A protein surface that mixes greasy side chains with charged and polar ones poses an awkward problem: a binder has to cover the hydrocarbon without stranding the polar groups away from water. The site here, on GDP-mannose 4,6-dehydratase from a Chloroflexota bacterium, is such a mixture, spread over strands, loops and helices. The binder is an antibody Fv.

The target sequence, possibly just one domain of the enzyme, is: MTEKFLVTGGAGFTGSHLCEKLVHNGHHVVAIDDLSTGRLENIQHLRPLPNFQFVRETITNLQVLDHLTSEADIVVHR

The starting design is: VH: DVQLQESGPSLVKPSQTLSLTCSVTGDSVTSFMWSWIRKFPGNRLEYMGYVSFLGLTDYNPSLKSRISITRDTSKNQYYLDLNSVTTEDTATYYCANDDKGYWGQGTLVTVSA VL: DIVLTQSPATLSVTPGNSVSLSCRASQSINKYLHWYQQKSHESPRLLIKYASTLESGIPSRFRGRGRGTRFRLSINSVETEDFGMYFCQQADEQLRTFGGGTKLEIK

Folding the sequences together gives this model.
């Protein structure tokens, strides 16, 4: 079954691996990361895919985070 | 089979808001990315913006102060609002999931006094 | 912003001859370029994704190639149904952009 995931820290090492697995299993994934420690190159190959989206934003932006959380089926914090 | 259909007025007066609806069947507007794209007289295409599977939007910078794309997941529809139109906004408007090759038939909108 | 420049603007060809259309990107977009065809009074039709992957149902006379900043769409032995507009689209950024198009017309 296709699920919609929000992965915080999704441009980090473990977060990007999770994003890759979820995308390849057919899920829809939004990775949110402010790139303070995450690296864009970790997810660059996913960004062109129709079931992946990257949001460059801090998780302290509660307006954005609350919106994304309300829309996601599953939230994974990394 | 995925089908998209645009609906809305074919004539809009300058300074008014152009509002269009895309009705989607065969797929959910909560999956992938759903866009509005327009073709001007002269056969140039412009990508206007999208709404994505978590409801995120992004817009062509040339339109950013005037454009809004929204959706209604219960109706499986998404919408275009383009404010303060001029005759230069006369175009054929398409809703699309263009990465998947799904396009509506297009609707010509003329902006004229 | 990624700018796509298509050339030539118009290409006149006799059916049966082969053509090549150019799309140049202002910065590297790897292979993340798509090609569309749009005939008069029709919606755009996706031909090729990711520079070279032919979409299902598209005739094999269409071929795409390129990577980085230079891309080409080739049509081997043009048929009468091939006349119309051709657009490249970058998919390297989530907010897509289109090239200005090439009109393929009968000579």
């Amino acid at each position: 079954m296709t699920e919609k995931f929000l992965v915080t820290g999704g441009a980090g090492f473990t977060g990007s691996h999770l994003c890759e697995k979820l995308v390849h299993n057919g899920h829809h994934v939004v990775a949110i990361d402010d790139l303070s420690t995450g690296r864009l190159e970790n997810i660059q190959h996913l960004r062109p895919l129709p079931n992946f989206q990257f949001v460059r934003e801090t998780i302290t932006n509660l307006q954005v985070l609350d919106h994304l959380t309300s829309e996601a089926d599953i939230v994974v914090h990394r | 089979d995925v089908q998209l259909q645009e609906s809305g007025p074919s004539l809009v007066k300058p300074s008014q808001t152009l509002s269009l609806t895309c009705s989607v069947t065969g797929d959910s507007v909560t999956s992938f990315m759903w866009s509005w794209i327009r073709k001007f007289p002269g056969n140039r295409l412009e990508y206007m913006g999208y709404v994505s599977f978590l409801g995120l939007t992004d817009y062509n910078p040339s339109l950013k102060s005037r454009i809004s794309i929204t959706r209604d997941t219960s109706k499986n529809q998404y919408y275009l609002d383009l404010n303060s139109v001029t005759t230069e906004d006369t175009a054929t408007y398409y809703c699309a999931n263009d990465d998947k090759g799904y396009w509506g038939q297009g609707t010509l909108v003329t902006v004229s006094a | 912003d990624i700018v796509l420049t298509q050339s030539p603007a118009t290409l006149s060809v006799t059916p049966g001859n082969s053509v090549s259309l150019s799309c140049r990107a202002s910065q590297s977009i790897n292979k993340y370029l798509h090609w569309y065809q749009q005939k008069s009074h029709e919606s755009p039709r996706l031909l090729i994704k990711y520079a070279s992957t032919l979409e299902s149902g598209i005739p094999s006379r269409f071929r795409g190639r390129g990577r980085g900043t230079r891309f080409r769409l080739s049509i081997n032995s043009v048929e009468t149904e091939d006349f119309g507009m051709y657009f490249c689209q970058q998919a390297d950024e989530q907010l897509r952009t289109f090239g200005g198009g090439t009109k393929l017309e009968i000579k």

Every structure and every change in binding described here comes from computer prediction, and none was measured at the bench. Numbering runs sequentially along each chain and follows no antibody scheme. Antibody residues carry the label VH or VL, and unlabelled residues belong to the target.

At the outset, CDR-H2 lies across the target's strands and reaches the helix bearing Leu68 and Glu71. CDR-H1 sits by His28, and VL touches Pro48 and Gln53. This design is the current lead until a variant outranks it.

The first variant, VH G55E, replaces a CDR-H2 glycine that only grazes His67. It ranks far lower. The model cannot place the antibody reliably, so any reason is inference: the loop may need glycine's flexibility, or the new carboxylate may be repelled by nearby Glu71.

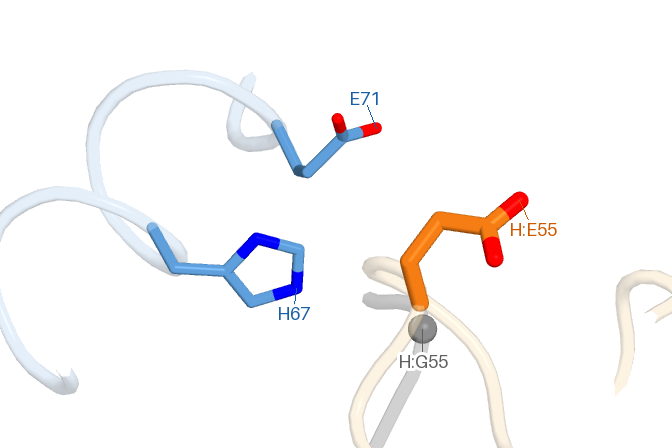
VH G55E beside His67 and Glu71, with the old residue in gray, the new side chain in orange and target residues in blue. In every panel, a dashed line is a polar contact in that particular model; the text follows the consensus of the predictions, so the two can differ.

VH Y50G and VH S52G together remove side chains that each hydrogen-bond to Gln53. Predicted affinity is lower, and no dependable binding mode emerges. Losing those bonds is a plausible cause, as is a floppier loop, but the paired mutations cannot be judged separately.

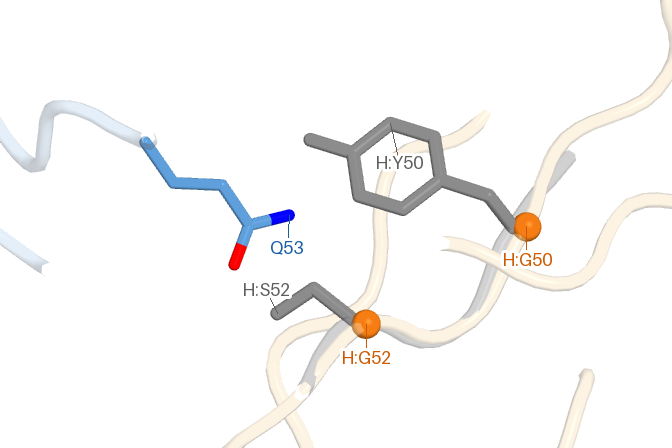
VH Y50G and VH S52G, shown with Gln53.

VH L54F alters a CDR-H2 leucine that rests against Lys4, Val30, Leu68 and Glu71 and makes a backbone hydrogen bond to His67. The modelled interaction gets much stronger. The phenylalanine keeps these contacts and extends to Leu6 and Ala72, suggesting that the ring fills a largely hydrophobic hollow between strands and helix more completely. Nearby, VH Phe53 gains a backbone hydrogen bond to Lys4 and VH Met33 meets Gln53. The gain comes despite a lost hydrogen bond from VL Gln94 and the approach of VH Arg71 to the like-charged Lys4. This variant becomes the current lead.

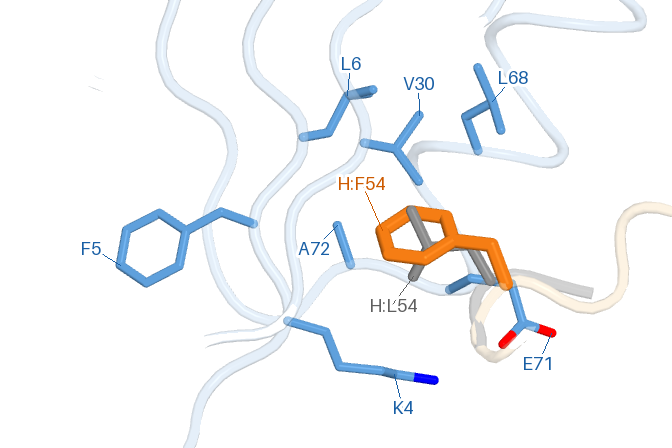
VH L54F among Lys4, Phe5, Leu6, Val30, Leu68, Glu71 and Ala72.

Next, VH F54R changes that same ring, while VL Y32K replaces a CDR-L1 tyrosine lying against Pro48. The pair comes out far behind in the prediction, with no trustworthy complex to inspect. Arginine might seem a partner for Glu71, but it would also put a positive charge among nonpolar side chains and close to Lys4. The lysine, meanwhile, gives up a ring-against-proline contact. Either could be responsible.

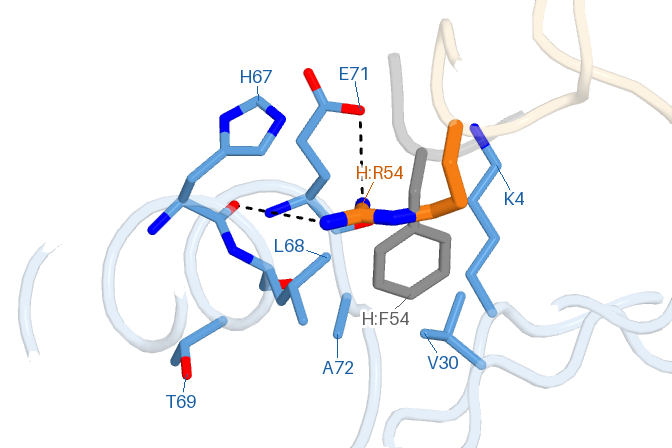
VH F54R with Lys4, Val30, His67, Leu68, Glu71 and Ala72.

VH M33I swaps the CDR-H1 methionine touching Gln53 for a shorter, branched residue. The ranking is essentially unchanged. Isoleucine leaves Gln53 and just brushes Pro50, so the methionine's contact seems to matter little. The current lead stays.

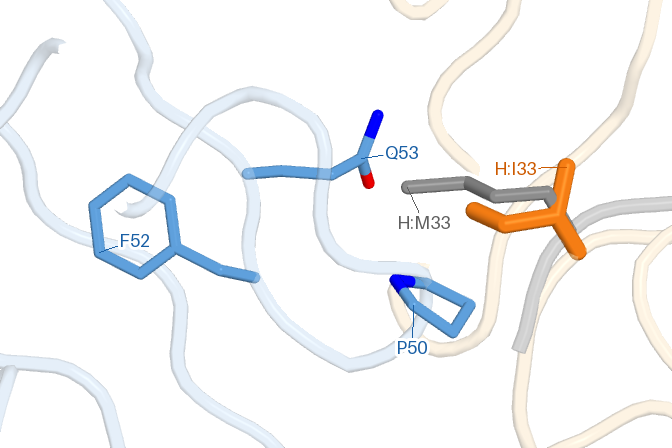
VH M33I near Pro50, Phe52 and Gln53.

VH T30S and VH F32H both fall in CDR-H1. The threonine has only a glancing contact with Lys4, while the phenylalanine lies against His28, Pro50 and Asn51 and makes a backbone hydrogen bond to His28. This variant ranks higher. The serine forms a backbone hydrogen bond to Lys4, and the histidine retains the bond to His28 while shedding the old ring's packing. VL Gln94 also bonds to the Leu49 backbone, although VH Met33 leaves Gln53 and VH Phe53 leaves Val30. Smaller or more polar residues may let the loop settle better here, but neither mutation can take the credit alone. Both pass into the current lead.

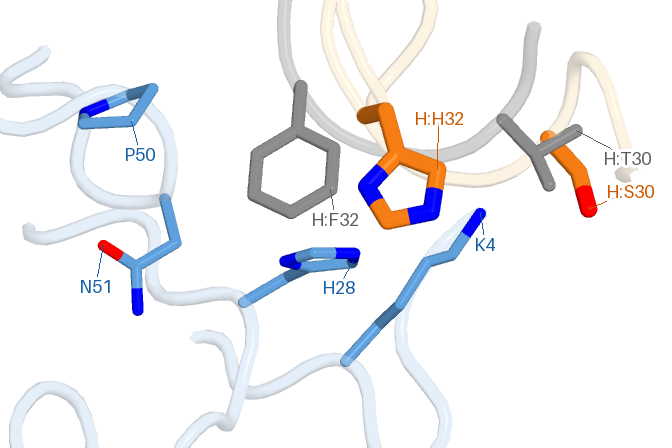
VH T30S and VH F32H alongside Lys4, His28, Pro50 and Asn51.

VH L56F enlarges a CDR-H2 leucine that sits against Gln53 and Leu68, and VH D99E lengthens a CDR-H3 aspartate touching Pro50. Predicted affinity is much lower. The new ring adds contacts with Val55 and His67, and the glutamate still touches Pro50, but VH Phe54 loses the contact it has with Phe5 in the current lead. Perhaps the added bulk nudges that neighbouring ring out of position, though the glutamate cannot be cleared. Touching more of the target does not guarantee a better fit.

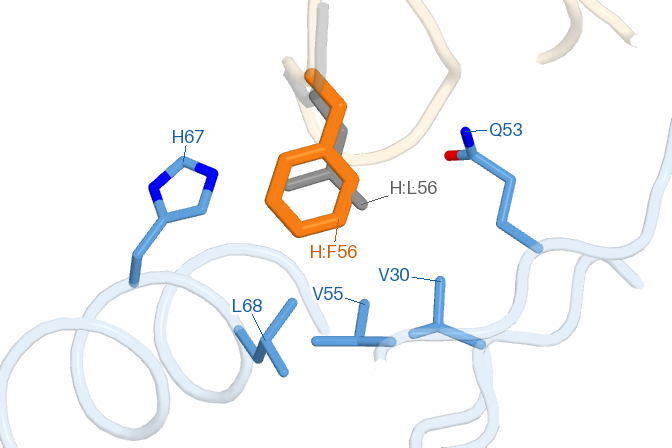
VH L56F with Val30, Gln53, Val55, His67 and Leu68.

VH F53L replaces a ring that spans His28, Val29, Asn51, Phe52 and Gln53, at a position with a backbone hydrogen bond to Lys4. With it comes VL R96L, at a CDR-L3 arginine that scarcely reaches Pro48. The modelled interaction gets far weaker, and the antibody's placement becomes uncertain. Leucine may cover this broad patch less well than a flat ring, although the arginine could have a structural role of its own.

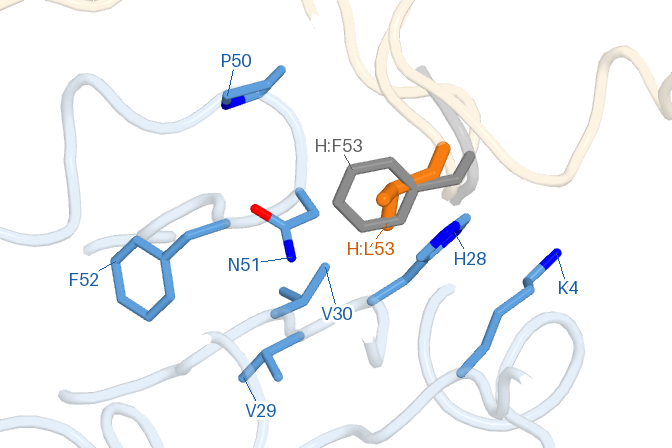
VH F53L with Lys4, His28, Val29, Val30, Pro50, Asn51 and Phe52.

VL A91P changes a CDR-L3 alanine at the fringe of Pro48. It comes out behind in the prediction. The proline's own contact is just as marginal, and VL Glu93 gains a salt bridge with Arg47. However, VL Gln94 loses hydrogen bonds to the backbone of Leu49 and Phe52, and VH Phe53 slips off Gln53. Proline's constrained backbone probably reshapes the loop at a cost the salt bridge does not repay.

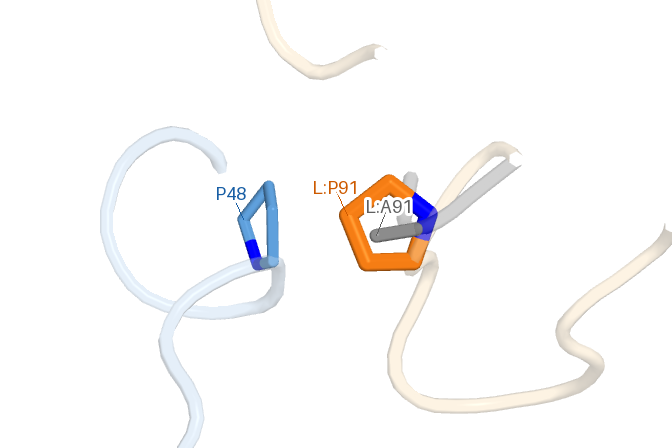
VL A91P next to Pro48.

VH S52D puts a carboxylate in place of the serine that hydrogen-bonds to Gln53. The variant ranks far lower. That bond survives, and new ones link VH Ser31 to His28 and VL Gln94 to the Arg47 backbone. Yet VH Phe53 and VH Leu56 both lose Gln53, and VH Phe54 loses Phe5. A larger, charged group seems to disturb the packing of the whole loop.

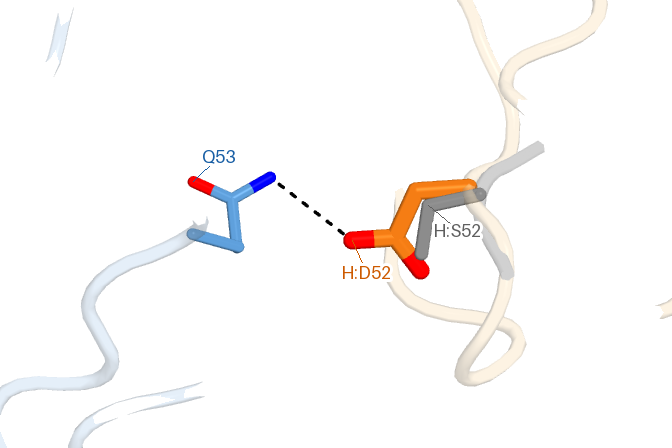
VH S52D beside Gln53.

VH L56S trims the leucine that meets Gln53 and Leu68, while VL Y32L removes the aromatic ring from Pro48. Predicted affinity drops sharply, and the model settles on no clear arrangement. Each mutation gives up packing surface, which is a likely explanation, but their shares are unknown.

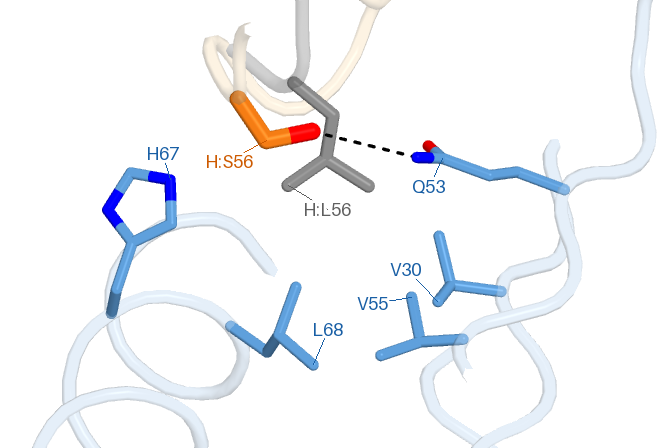
VH L56S with Val30, Gln53, Val55, His67 and Leu68.

VH F54Y adds a hydroxyl to the ring lodged among Phe5, Leu6, Val30 and Leu68, and VH L56N makes the leucine against Gln53 and Leu68 polar. Together they fall far behind in the prediction. There is no reliable structure to read, but both bring polar groups to a greasy surface, where they may shed water without finding new partners.

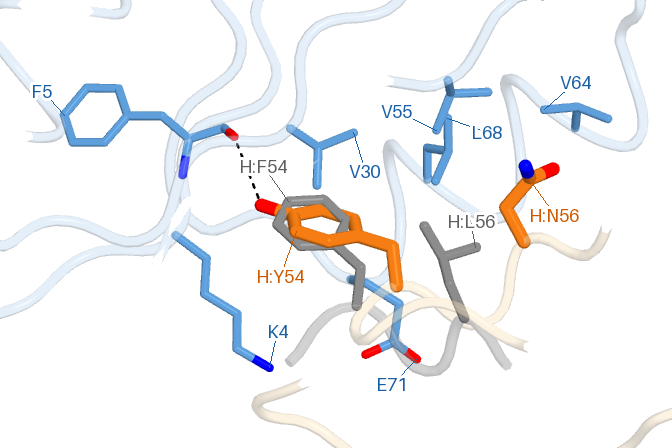
VH F54Y and VH L56N with Lys4, Phe5, Val30, Val55, Leu68 and Glu71.

VH S52N returns to the serine bonded to Gln53, this time with a neutral amide. The modelled interaction gets weaker, though the drop is smaller than with aspartate. Asparagine keeps the bond and VH Met33 picks up Pro50, but VH Phe53 and VL Gln94 lose their contacts with Gln53. Since both replacements are larger than serine, space appears tight here, with charge perhaps adding a further penalty.

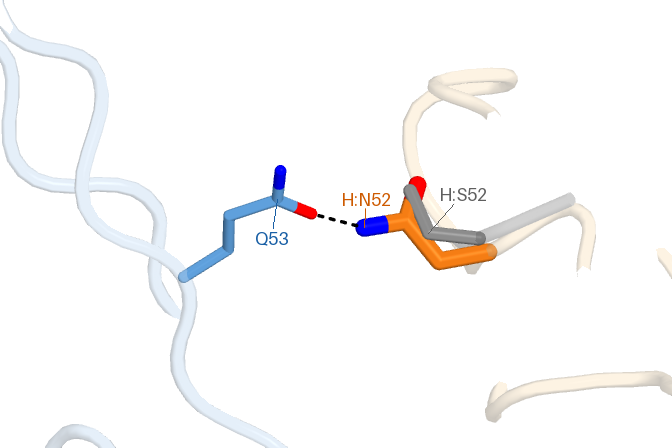
VH S52N beside Gln53.

VH S31H enlarges a CDR-H1 serine that makes only faint contact with His28. Predicted affinity is higher. The imidazole lies against Thr2, Lys4 and His28, with no other contact changes. A polar ring probably suits this edge because it adds packing while tolerating water. The mutation joins the current lead.

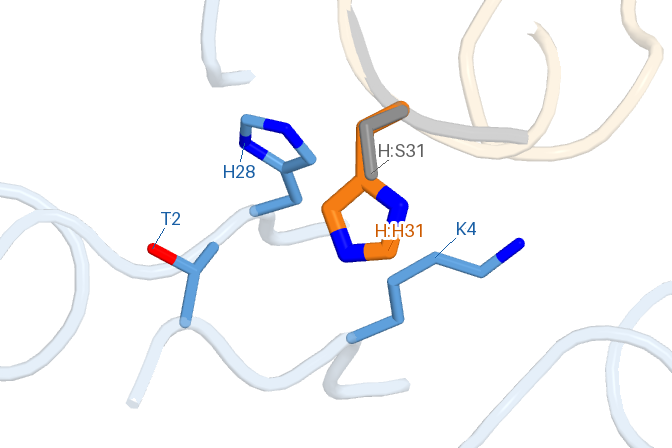
VH S31H against Thr2, Lys4 and His28.

VH F53W enlarges the ring that covers His28, Val29 and Asn51 through Gln53, and VL D92T alters an aspartate barely within reach of Pro48. This variant ranks much lower. Tryptophan keeps the old contacts and adds packing against Lys4, Val30 and Pro50, while the threonine remains peripheral. VH His32 also gains a hydrogen bond to His28, and VH Asp99 packs against Pro50. The contacts do not explain the decline, which could stem from either mutation.

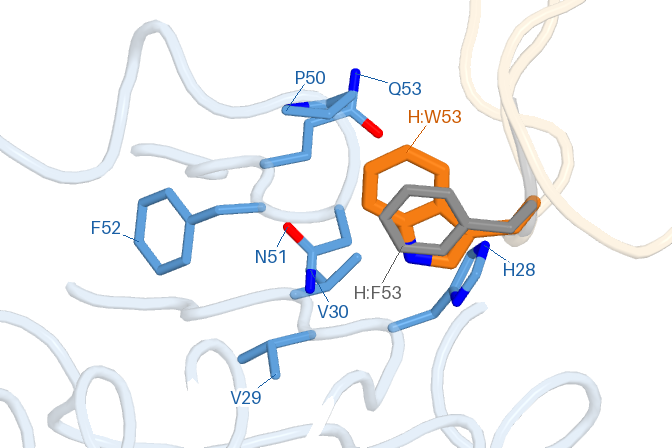
VH F53W with His28, Val29, Val30, Pro50, Asn51, Phe52 and Gln53.

VH D58E lengthens a CDR-H2 aspartate that has no lasting contact with the target. Predicted affinity holds about level. The glutamate finds no partner either, as one might expect away from the interface, and it is not kept.

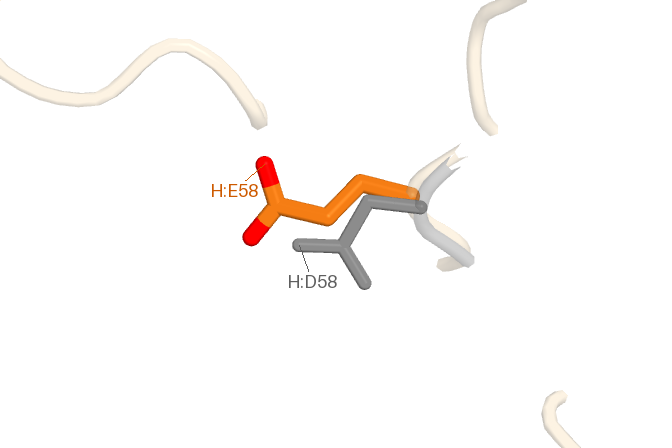
VH D58E, with no target residue close enough to draw.

The best design overall carries VH T30S, S31H, F32H and L54F, with VL unchanged. It ranks far higher than the start, and its interface is predicted with confidence.

Its sequence is: VH: DVQLQESGPSLVKPSQTLSLTCSVTGDSVSHHMWSWIRKFPGNRLEYMGYVSFFGLTDYNPSLKSRISITRDTSKNQYYLDLNSVTTEDTATYYCANDDKGYWGQGTLVTVSA VL: DIVLTQSPATLSVTPGNSVSLSCRASQSINKYLHWYQQKSHESPRLLIKYASTLESGIPSRFRGRGRGTRFRLSINSVETEDFGMYFCQQADEQLRTFGGGTKLEIK

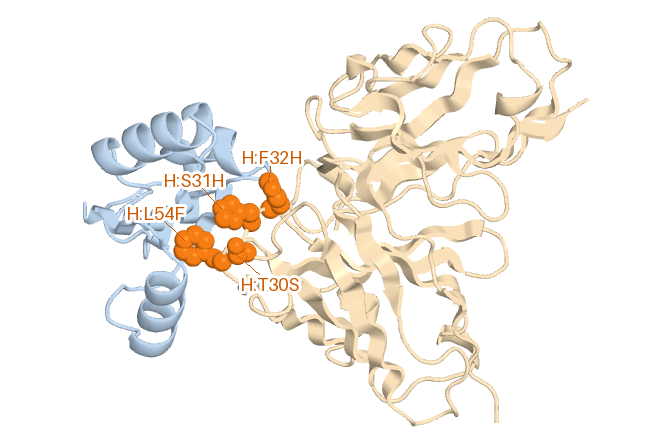
The whole final complex, with the target in pale blue, the antibody in pale orange and side chains that differ from the start as orange spheres.

The predictions favor a binder built around CDR-H2. The clearest preference is for phenylalanine at VH 54, filling the hollow lined by Phe5, Leu6, Val30, Leu68 and Ala72. Beside it, the favored design keeps a small hydrogen-bonding serine at VH 52 facing Gln53, phenylalanine at VH 53 and leucine at VH 56, although the last two were only changed alongside other mutations. At the polar edge formed by Thr2, Lys4 and His28, the predictions favor histidine at VH 31 and the pairing of VH Ser30 with VH His32. VL Tyr32 on Pro48, VL Gln94 at Phe52 and Gln53, and the salt bridge from VH Arg71 to Glu71 complete the modelled interface, while VH 33 and VH 58 accept the conservative swaps tried.

The predictions argue against larger residues at VH 52, glutamate in place of VH Gly55 and proline at VL 91. With less certainty, they also discourage polar or charged groups at VH 54 and VH 56, resizing VH 53 or VH 56, and stripping away the side chains that bond to Gln53. Added contacts appear most useful when they leave the packing of CDR-H2 intact.